Scientist: This site on a Trypanosoma autophagy-related protein mixes oily side chains, charged groups and exposed strand backbone. How can one nanobody suit all three?

The target sequence is: MPSHYRYQYTRSFAERAKETESARLRYPKHIPILCEPTSAASASTPRDVRLFSTRQQVQRELDCNKFLLPETATVMEFMMALRQRLLLEEGQAVFVFIGNELPPNSACLGDIYARAKDPDGFLYVSYGVENTFG

The starting nanobody is: QVQLVESGGGLVQPGGSLRLSCAASGFTFGPTFMGWYRQAPGKQRELVARFYSPSGTSYADSVKGRFTISGDNAKNTVYLQMNSLKPEDTAVYYCNAFSLRPGGVPRMDEYWGQGTQVTVSS

Predicted structure:
């Protein structure tokens, strides 16, 4: 079956593998991450994520799909990098899925990459944005 | 020429206190996150505390309630106040920083200091 990620059906395997091979040669201690919003592969998203998206946030999500992070970084550091890139406001939180699971915040990206990287060399991540009430 | 310079390590008796400092310089985009790791002889390096500006802090379970991380954004400096020290806290303490380079493919880079020795012994 096709993947959940739009990038995999808009780019050939050879193109994607060349991207990660080049990135790993230039930055051998970085993890190439391809991330998409949870709605990127389907219309199904948690209602709270959709209710608080603005036009500007939707545009930033469309522009932000690749990262290079150190293999020593944790999921928490990636979520904060993603938060910074998306310009999220106070009261908004980001959450990430790798596979069908929410990884622990303390999990090391290098360890996740070793077990969960795609054959094309990307670590695929889906994310959502949730409004938090305090 | 990014530099992380630790200071404040030393010898202290059990129950004592130390304050570690780490000054960061040479960042074009400034550090996004700073923190402290430690490594005891024969053991793996472990996270001790992380300072997430402006969000907050996190701590290893083994130091919660005894250690406090804080930051001075004007000086690009983080501090680790270490109270109620135990022999198990003996280690080299390393300052660590991450910086996110903006661009089409943002790249986060990681930097380490050279470490400062903390020894807790009677």
């Amino acid at each position: 079956m096709p993947s959940h990620y739009r990038y995999q059906y808009t780019r050939s395997f050879a193109e994607r593998a060349k991207e990660t091979e080049s990135a790993r040669l230039r930055y051998p201690k970085h993890i190439p991450i391809l991330c998409e919003p949870t709605s990127a592969a389907s219309a199904s998203t948690p209602r709270d994520v959709r209710l608080f998206s603005t036009r500007q946030q939707v545009q930033r999500e469309l522009d932000c799909n690749k990262f290079l992070l150190p293999e020593t970084a944790t999921v928490m550091e990636f979520m904060m990098a993603l938060r910074q890139r998306l310009l999220l406001e106070e009261g908004q939180a980001v959450f990430v899925f790798i596979g069908n699971e929410l990884p622990p915040n303390s999990a090391c990206l290098g360890d996740i990459y070793a077990r969960a990287k795609d054959p094309d060399g990307f670590l695929y991540v889906s994310y959502g944005v949730e409004n938090t009430f305090g | 020429q990014v530099q992380l310079v630790e200071s404040g390590g030393g010898l202290v008796q059990p129950g004592g206190s130390l304050r570690l400092s780490c000054a960061a310089s040479g960042f074009t985009f400034g550090p996004t996150f700073m923190g402290w790791y430690r490594q005891a002889p024969g053991k793996q390096r472990e996270l001790v505390a992380r300072f997430y500006s402006p969000s907050g802090t996190s701590y290893a379970d083994s130091v919660k309630g005894r250690f406090t991380i804080s930051g001075d954004n004007a000086k690009n400096t983080v501090y680790l106040q270490m109270n109620s020290l135990k022999p198990e806290d003996t280690a080299v303490y390393y300052c660590n920083a991450f910086s996110l380079r903006p661009g089409g493919v943002p790249r986060m880079d990681e930097y380490w200091g050279q470490g400062t020795q903390v020894t807790v012994s009677s």

Colleague: Each trial makes one or more swaps in the reference, the best binder so far. All structures and changes in binding here are computed, with no measurement to confirm them. Numbering runs sequentially along each chain, not by an antibody scheme.

Scientist: What does V105A in CDR3 do?

Colleague: Computed binding goes down. Valine rests against target strand residues K66, F67 and L68, whereas alanine only grazes K66 and is probably too small to cover that surface.

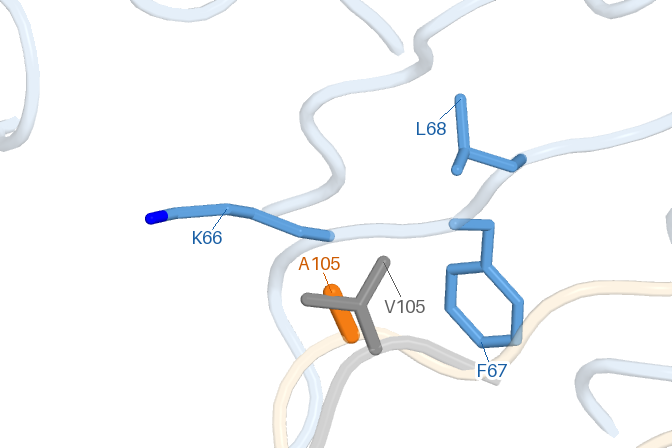
V105A beside target K66, F67 and L68, with the old side chain gray, the new one orange and target residues blue. Dashes in these pictures mark polar contacts in a single prediction; only those that persist from model to model count as bonds in the text.

Scientist: And Y52I in CDR2, with F98L and G104F in CDR3?

Colleague: That is a predicted loss. I52 gives up tyrosine's hydrogen bond to target E77 and most of its contact with M76 and M80. L98 keeps target A73 but loses P70, while F104 gains a backbone hydrogen bond to target R85. The missing rings may outweigh that gain, though no swap is isolated.

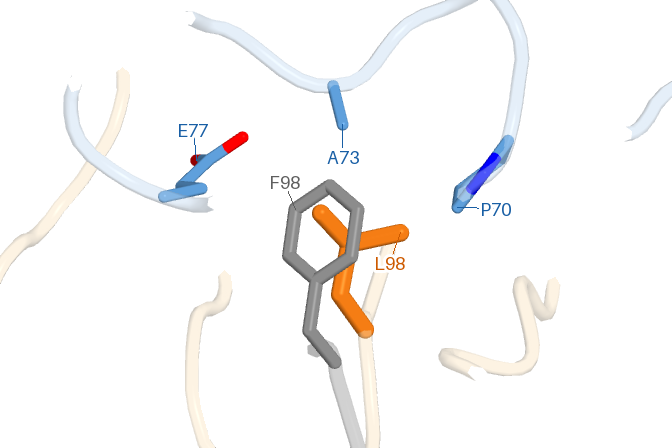
F98L with target P70, A73 and E77.

Scientist: What about R50G in CDR2 with L100Q in CDR3?

Colleague: The pair scores far below the reference, still the starting design. R50 forms a salt bridge with target E77, and L100 lies against target A81 and Q84. The variant cannot be placed reliably, so its contacts offer no explanation.

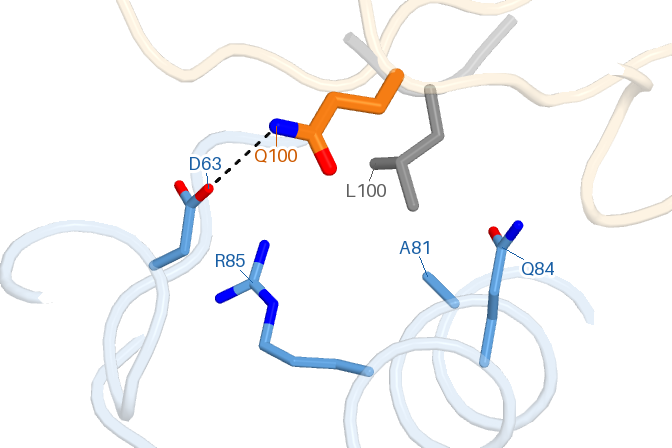
L100Q with target D63, A81, Q84 and R85.

Scientist: How does P106N in CDR3 fare?

Colleague: Computed binding goes up, and this becomes the reference. Asparagine keeps proline's contacts with target F67 and R85 and its backbone pairing with L68. It adds hydrogen bonds to target R85 and to the backbone of D63 and K66. Unlike proline, it has a backbone NH, which may explain its new main-chain pairing with target K66.

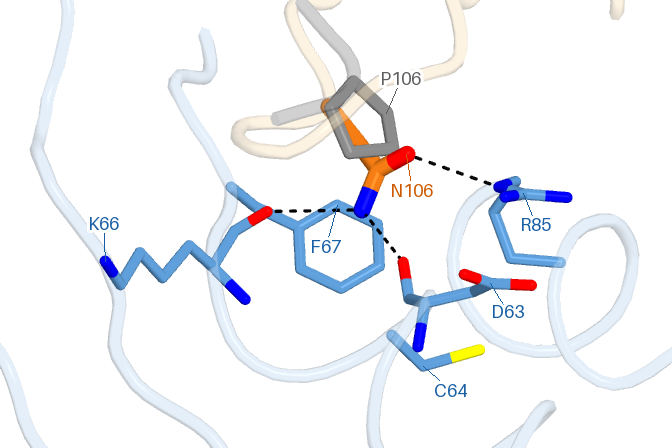
P106N with target D63, K66, F67 and R85.

Scientist: Then P102R, N106P and R107V, all in CDR3?

Colleague: They bring a large predicted loss. Restoring proline removes the hydrogen bonds asparagine adds, which probably accounts for part of it. V107 still touches target Y27 and L68, but loses the hydrogen bond to Y27 and contact with H30. Binder position 102 trades packing against target R85 for a backbone hydrogen bond.

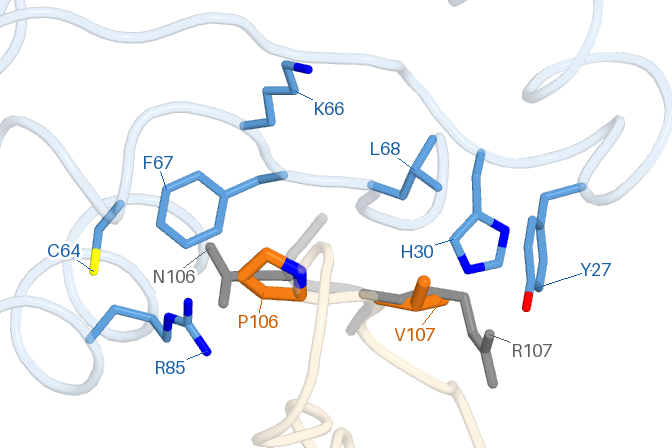
N106P and R107V with target Y27, H30, K66, L68 and R85.

Scientist: What happens with G56I in CDR2 and G104P in CDR3?

Colleague: The pair is predicted to be helpful, and both swaps carry forward. I56 reaches M76 on a target helix, where glycine has no lasting contact, while position 104 only brushes target K66 either way. The added hydrophobic contact is a plausible cause, but proline might also stiffen the loop, and binder F29 and G30 gain backbone hydrogen bonds to target Q84.

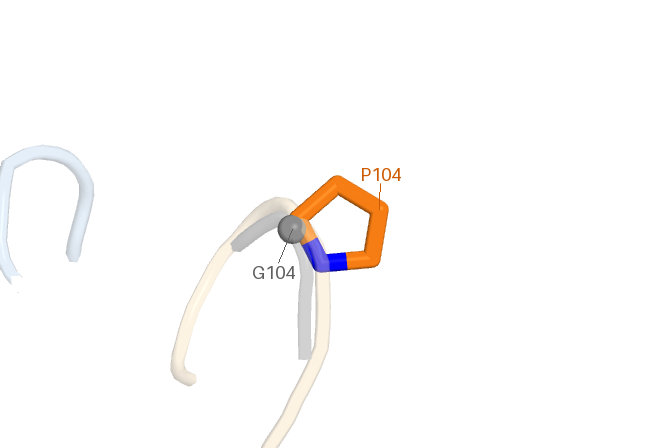
G104P, with no target residue near enough to draw.

Scientist: And G30I in CDR1, with Y52S and R107K?

Colleague: Computed binding drops sharply, and the binder shifts position. I30 loses the backbone bond to target Q84. S52 hardly reaches target E77, whereas tyrosine hydrogen-bonds to it and covers M76 and M80. K107 only skims target Y27 and L68. Any of these could contribute.

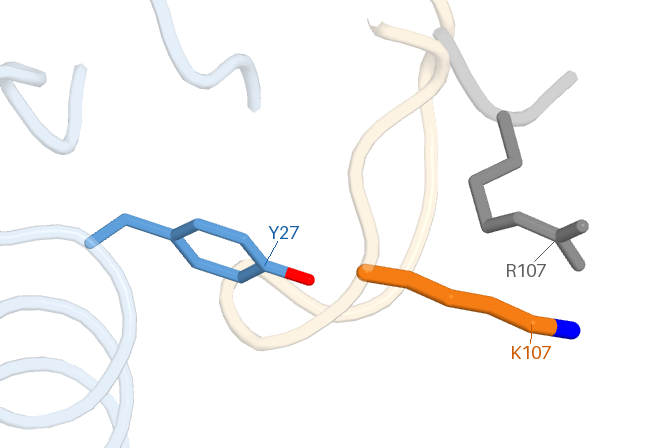
R107K near target Y27, with the old binder laid onto the new pose.

Scientist: What does P104T do alone?

Colleague: It scores level with the reference, so proline stays. Both residues merely graze target K66. Proline's ring therefore seems unnecessary, although this does not prove that I56 alone produces the earlier gain.

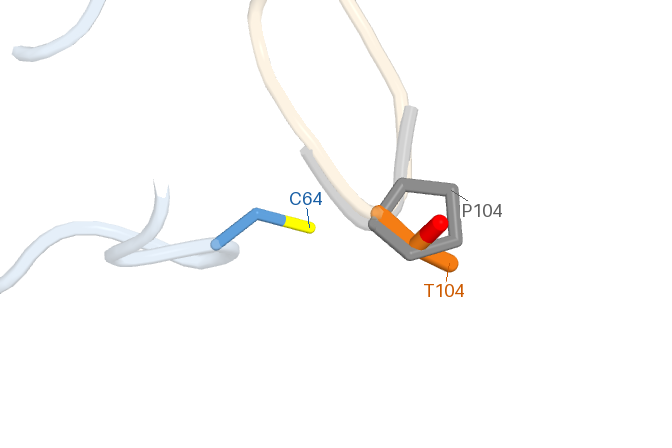
P104T with target C64.

Scientist: How about F98K?

Colleague: It is predicted to be harmful. Phenylalanine's contact with target P70 gives way to a salt bridge with E77, and several CDR1 contacts disappear. The charge pair may not repay the lost packing and the cost of stripping water from lysine.

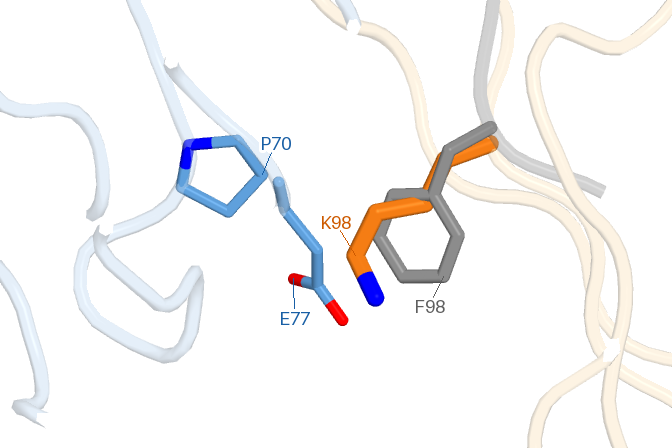
F98K with target P70 and E77.

Scientist: And R50F?

Colleague: That swap is predicted to be harmless but no improvement, so R50 stays. The salt bridge to target E77 vanishes, and the ring settles against M80. Hydrophobic contact apparently compensates on this mixed surface.

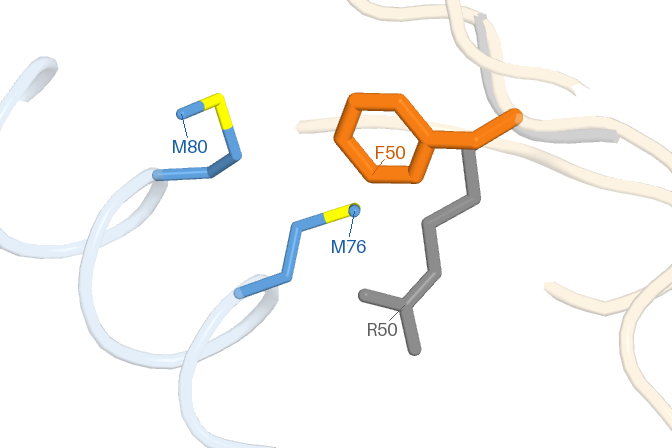
R50F near target M76 and M80, with the old binder laid onto the new pose.

Scientist: What comes of T32V in CDR1, with V105T and N106L?

Colleague: A predicted gain, and all three enter the reference. T105, similar in shape to valine, covers the same target strand residues. L106 loses asparagine's side-chain hydrogen bonds but keeps backbone pairing with target K66 and L68, and contact with F67 and R85. V32 loses most of threonine's contacts, while binder F33 gains target M80 and A81, and binder I56 moves from target M76 to M80. Better packing may be responsible, but no single swap can take the credit.

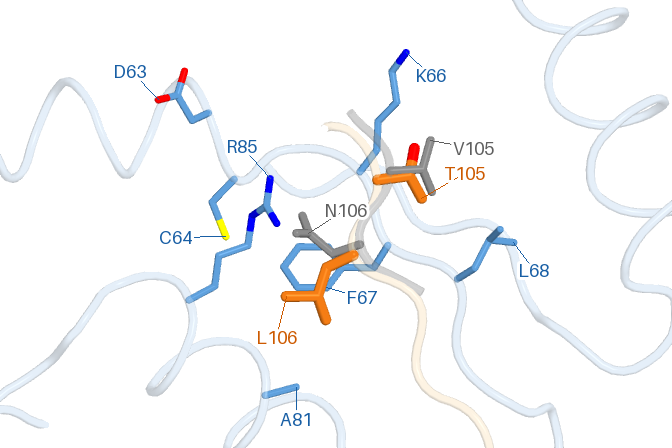
N106L and V105T with target K66, F67, L68 and R85.

Scientist: What about R107K by itself?

Colleague: Computed binding is about unchanged, and arginine stays. Lysine loses the hydrogen bond to target Y27 but lies along Y27, H30 and L68. A long, positive side chain may suffice, which suggests this swap is not the main cause of the earlier loss with G30I and Y52S.

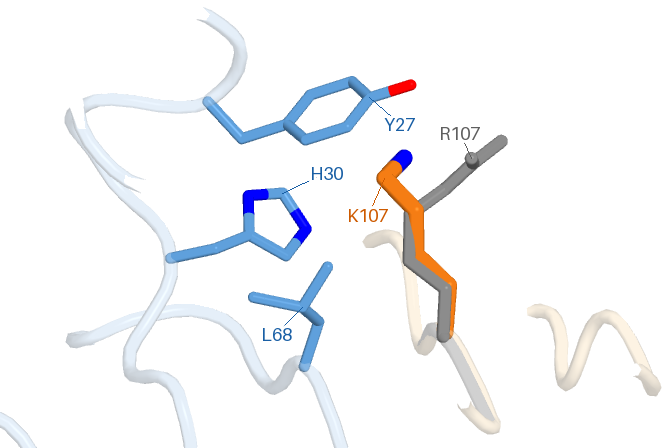
R107K with target Y27, H30 and L68.

Scientist: And F98M with D109E, both in CDR3?

Colleague: Together they score far below the reference. F98 sits against target P70 and E77, whereas methionine only brushes P70 and A73. E109 keeps aspartate's charge but loses its hydrogen bond to target H30. Shape and length seem to matter, though the two effects cannot be separated.

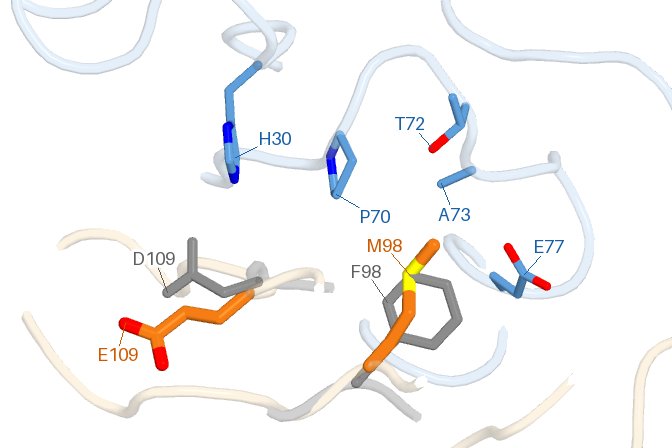
F98M and D109E with target H30, P70, A73 and E77.

Scientist: How does R50H fare with L106E and M108H in CDR3?

Colleague: The predicted loss is large, and the binder sits differently. H50 loses the salt bridge to target E77. E106 gains one with target R85 but forfeits backbone pairing with K66 and L68. H108 keeps its backbone bonds, yet leaves target L69, P70 and E77 for F67 and A81. Disrupted strand pairing is one likely contributor.

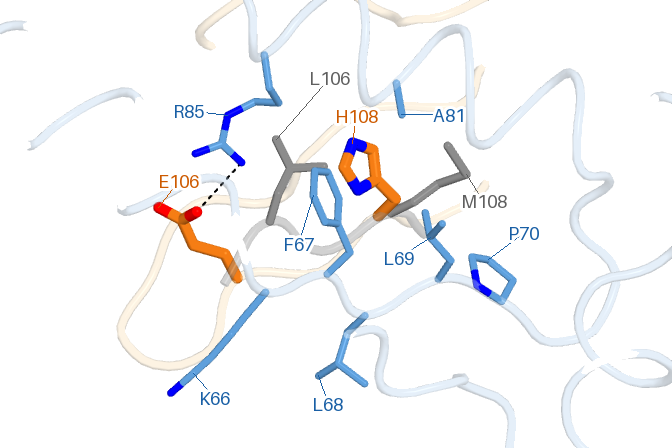
M108H and L106E with target K66, F67, L68, P70, A81 and R85.

Scientist: What does Y52R do?

Colleague: Computed binding goes down steeply. Tyrosine spans target M76, E77 and M80 and hydrogen-bonds to E77. Arginine retains only M80 and forms no salt bridge despite the nearby acid. A flat ring bearing a hydroxyl seems to suit this helix much better.

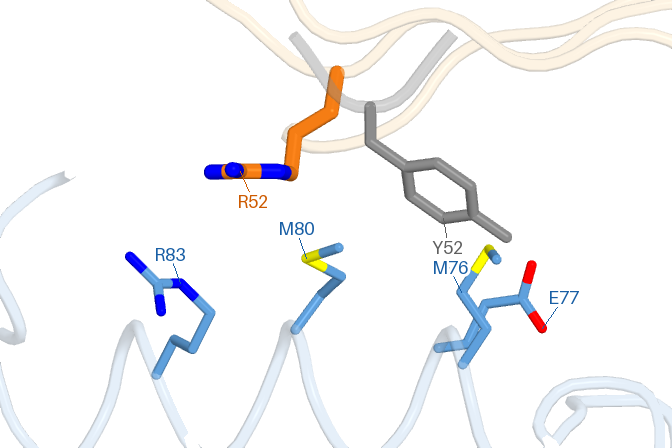
Y52R with target M76, E77, M80 and R83.

Scientist: Which design is best overall?

Colleague: The one carrying T32V, G56I, G104P, V105T and P106L, the last by way of asparagine. It scores far above the start, with a confidently predicted interface.

Its sequence is: QVQLVESGGGLVQPGGSLRLSCAASGFTFGPVFMGWYRQAPGKQRELVARFYSPSITSYADSVKGRFTISGDNAKNTVYLQMNSLKPEDTAVYYCNAFSLRPGPTLRMDEYWGQGTQVTVSS

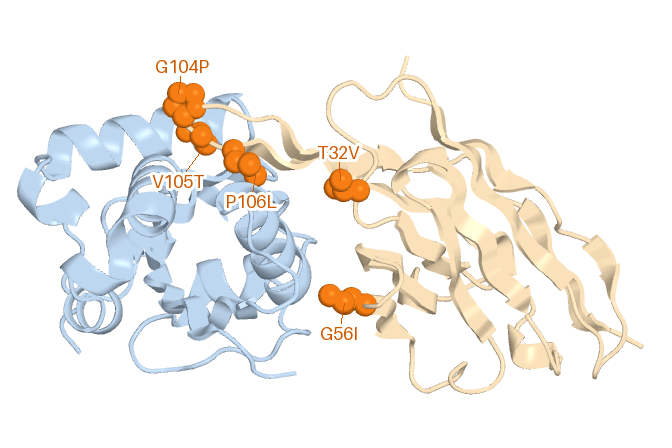
The final complex, with the target pale blue, the binder pale orange and side chains that differ from the start as orange spheres.

Scientist: So what does this target want from a binder?

Colleague: The predictions favor a CDR3 whose backbone at 106 and 108 pairs with target K66 and L68. Along that stretch of the binder, they favor valine or threonine at 105, leucine or asparagine at 106, and arginine or lysine at 107. M108 and D109 look worth keeping, though neither is changed alone.

Around the target's helix and P70, they favor the binder's aromatic Y52 and F98, probably helped by a hydrophobic residue at 56. Binder position 50 accepts arginine or phenylalanine, and 104 accepts proline or threonine. They disfavor shrinking 105 to alanine, placing proline at 106, or replacing the rings at 52 and 98 with positive charges simply because target E77 is close.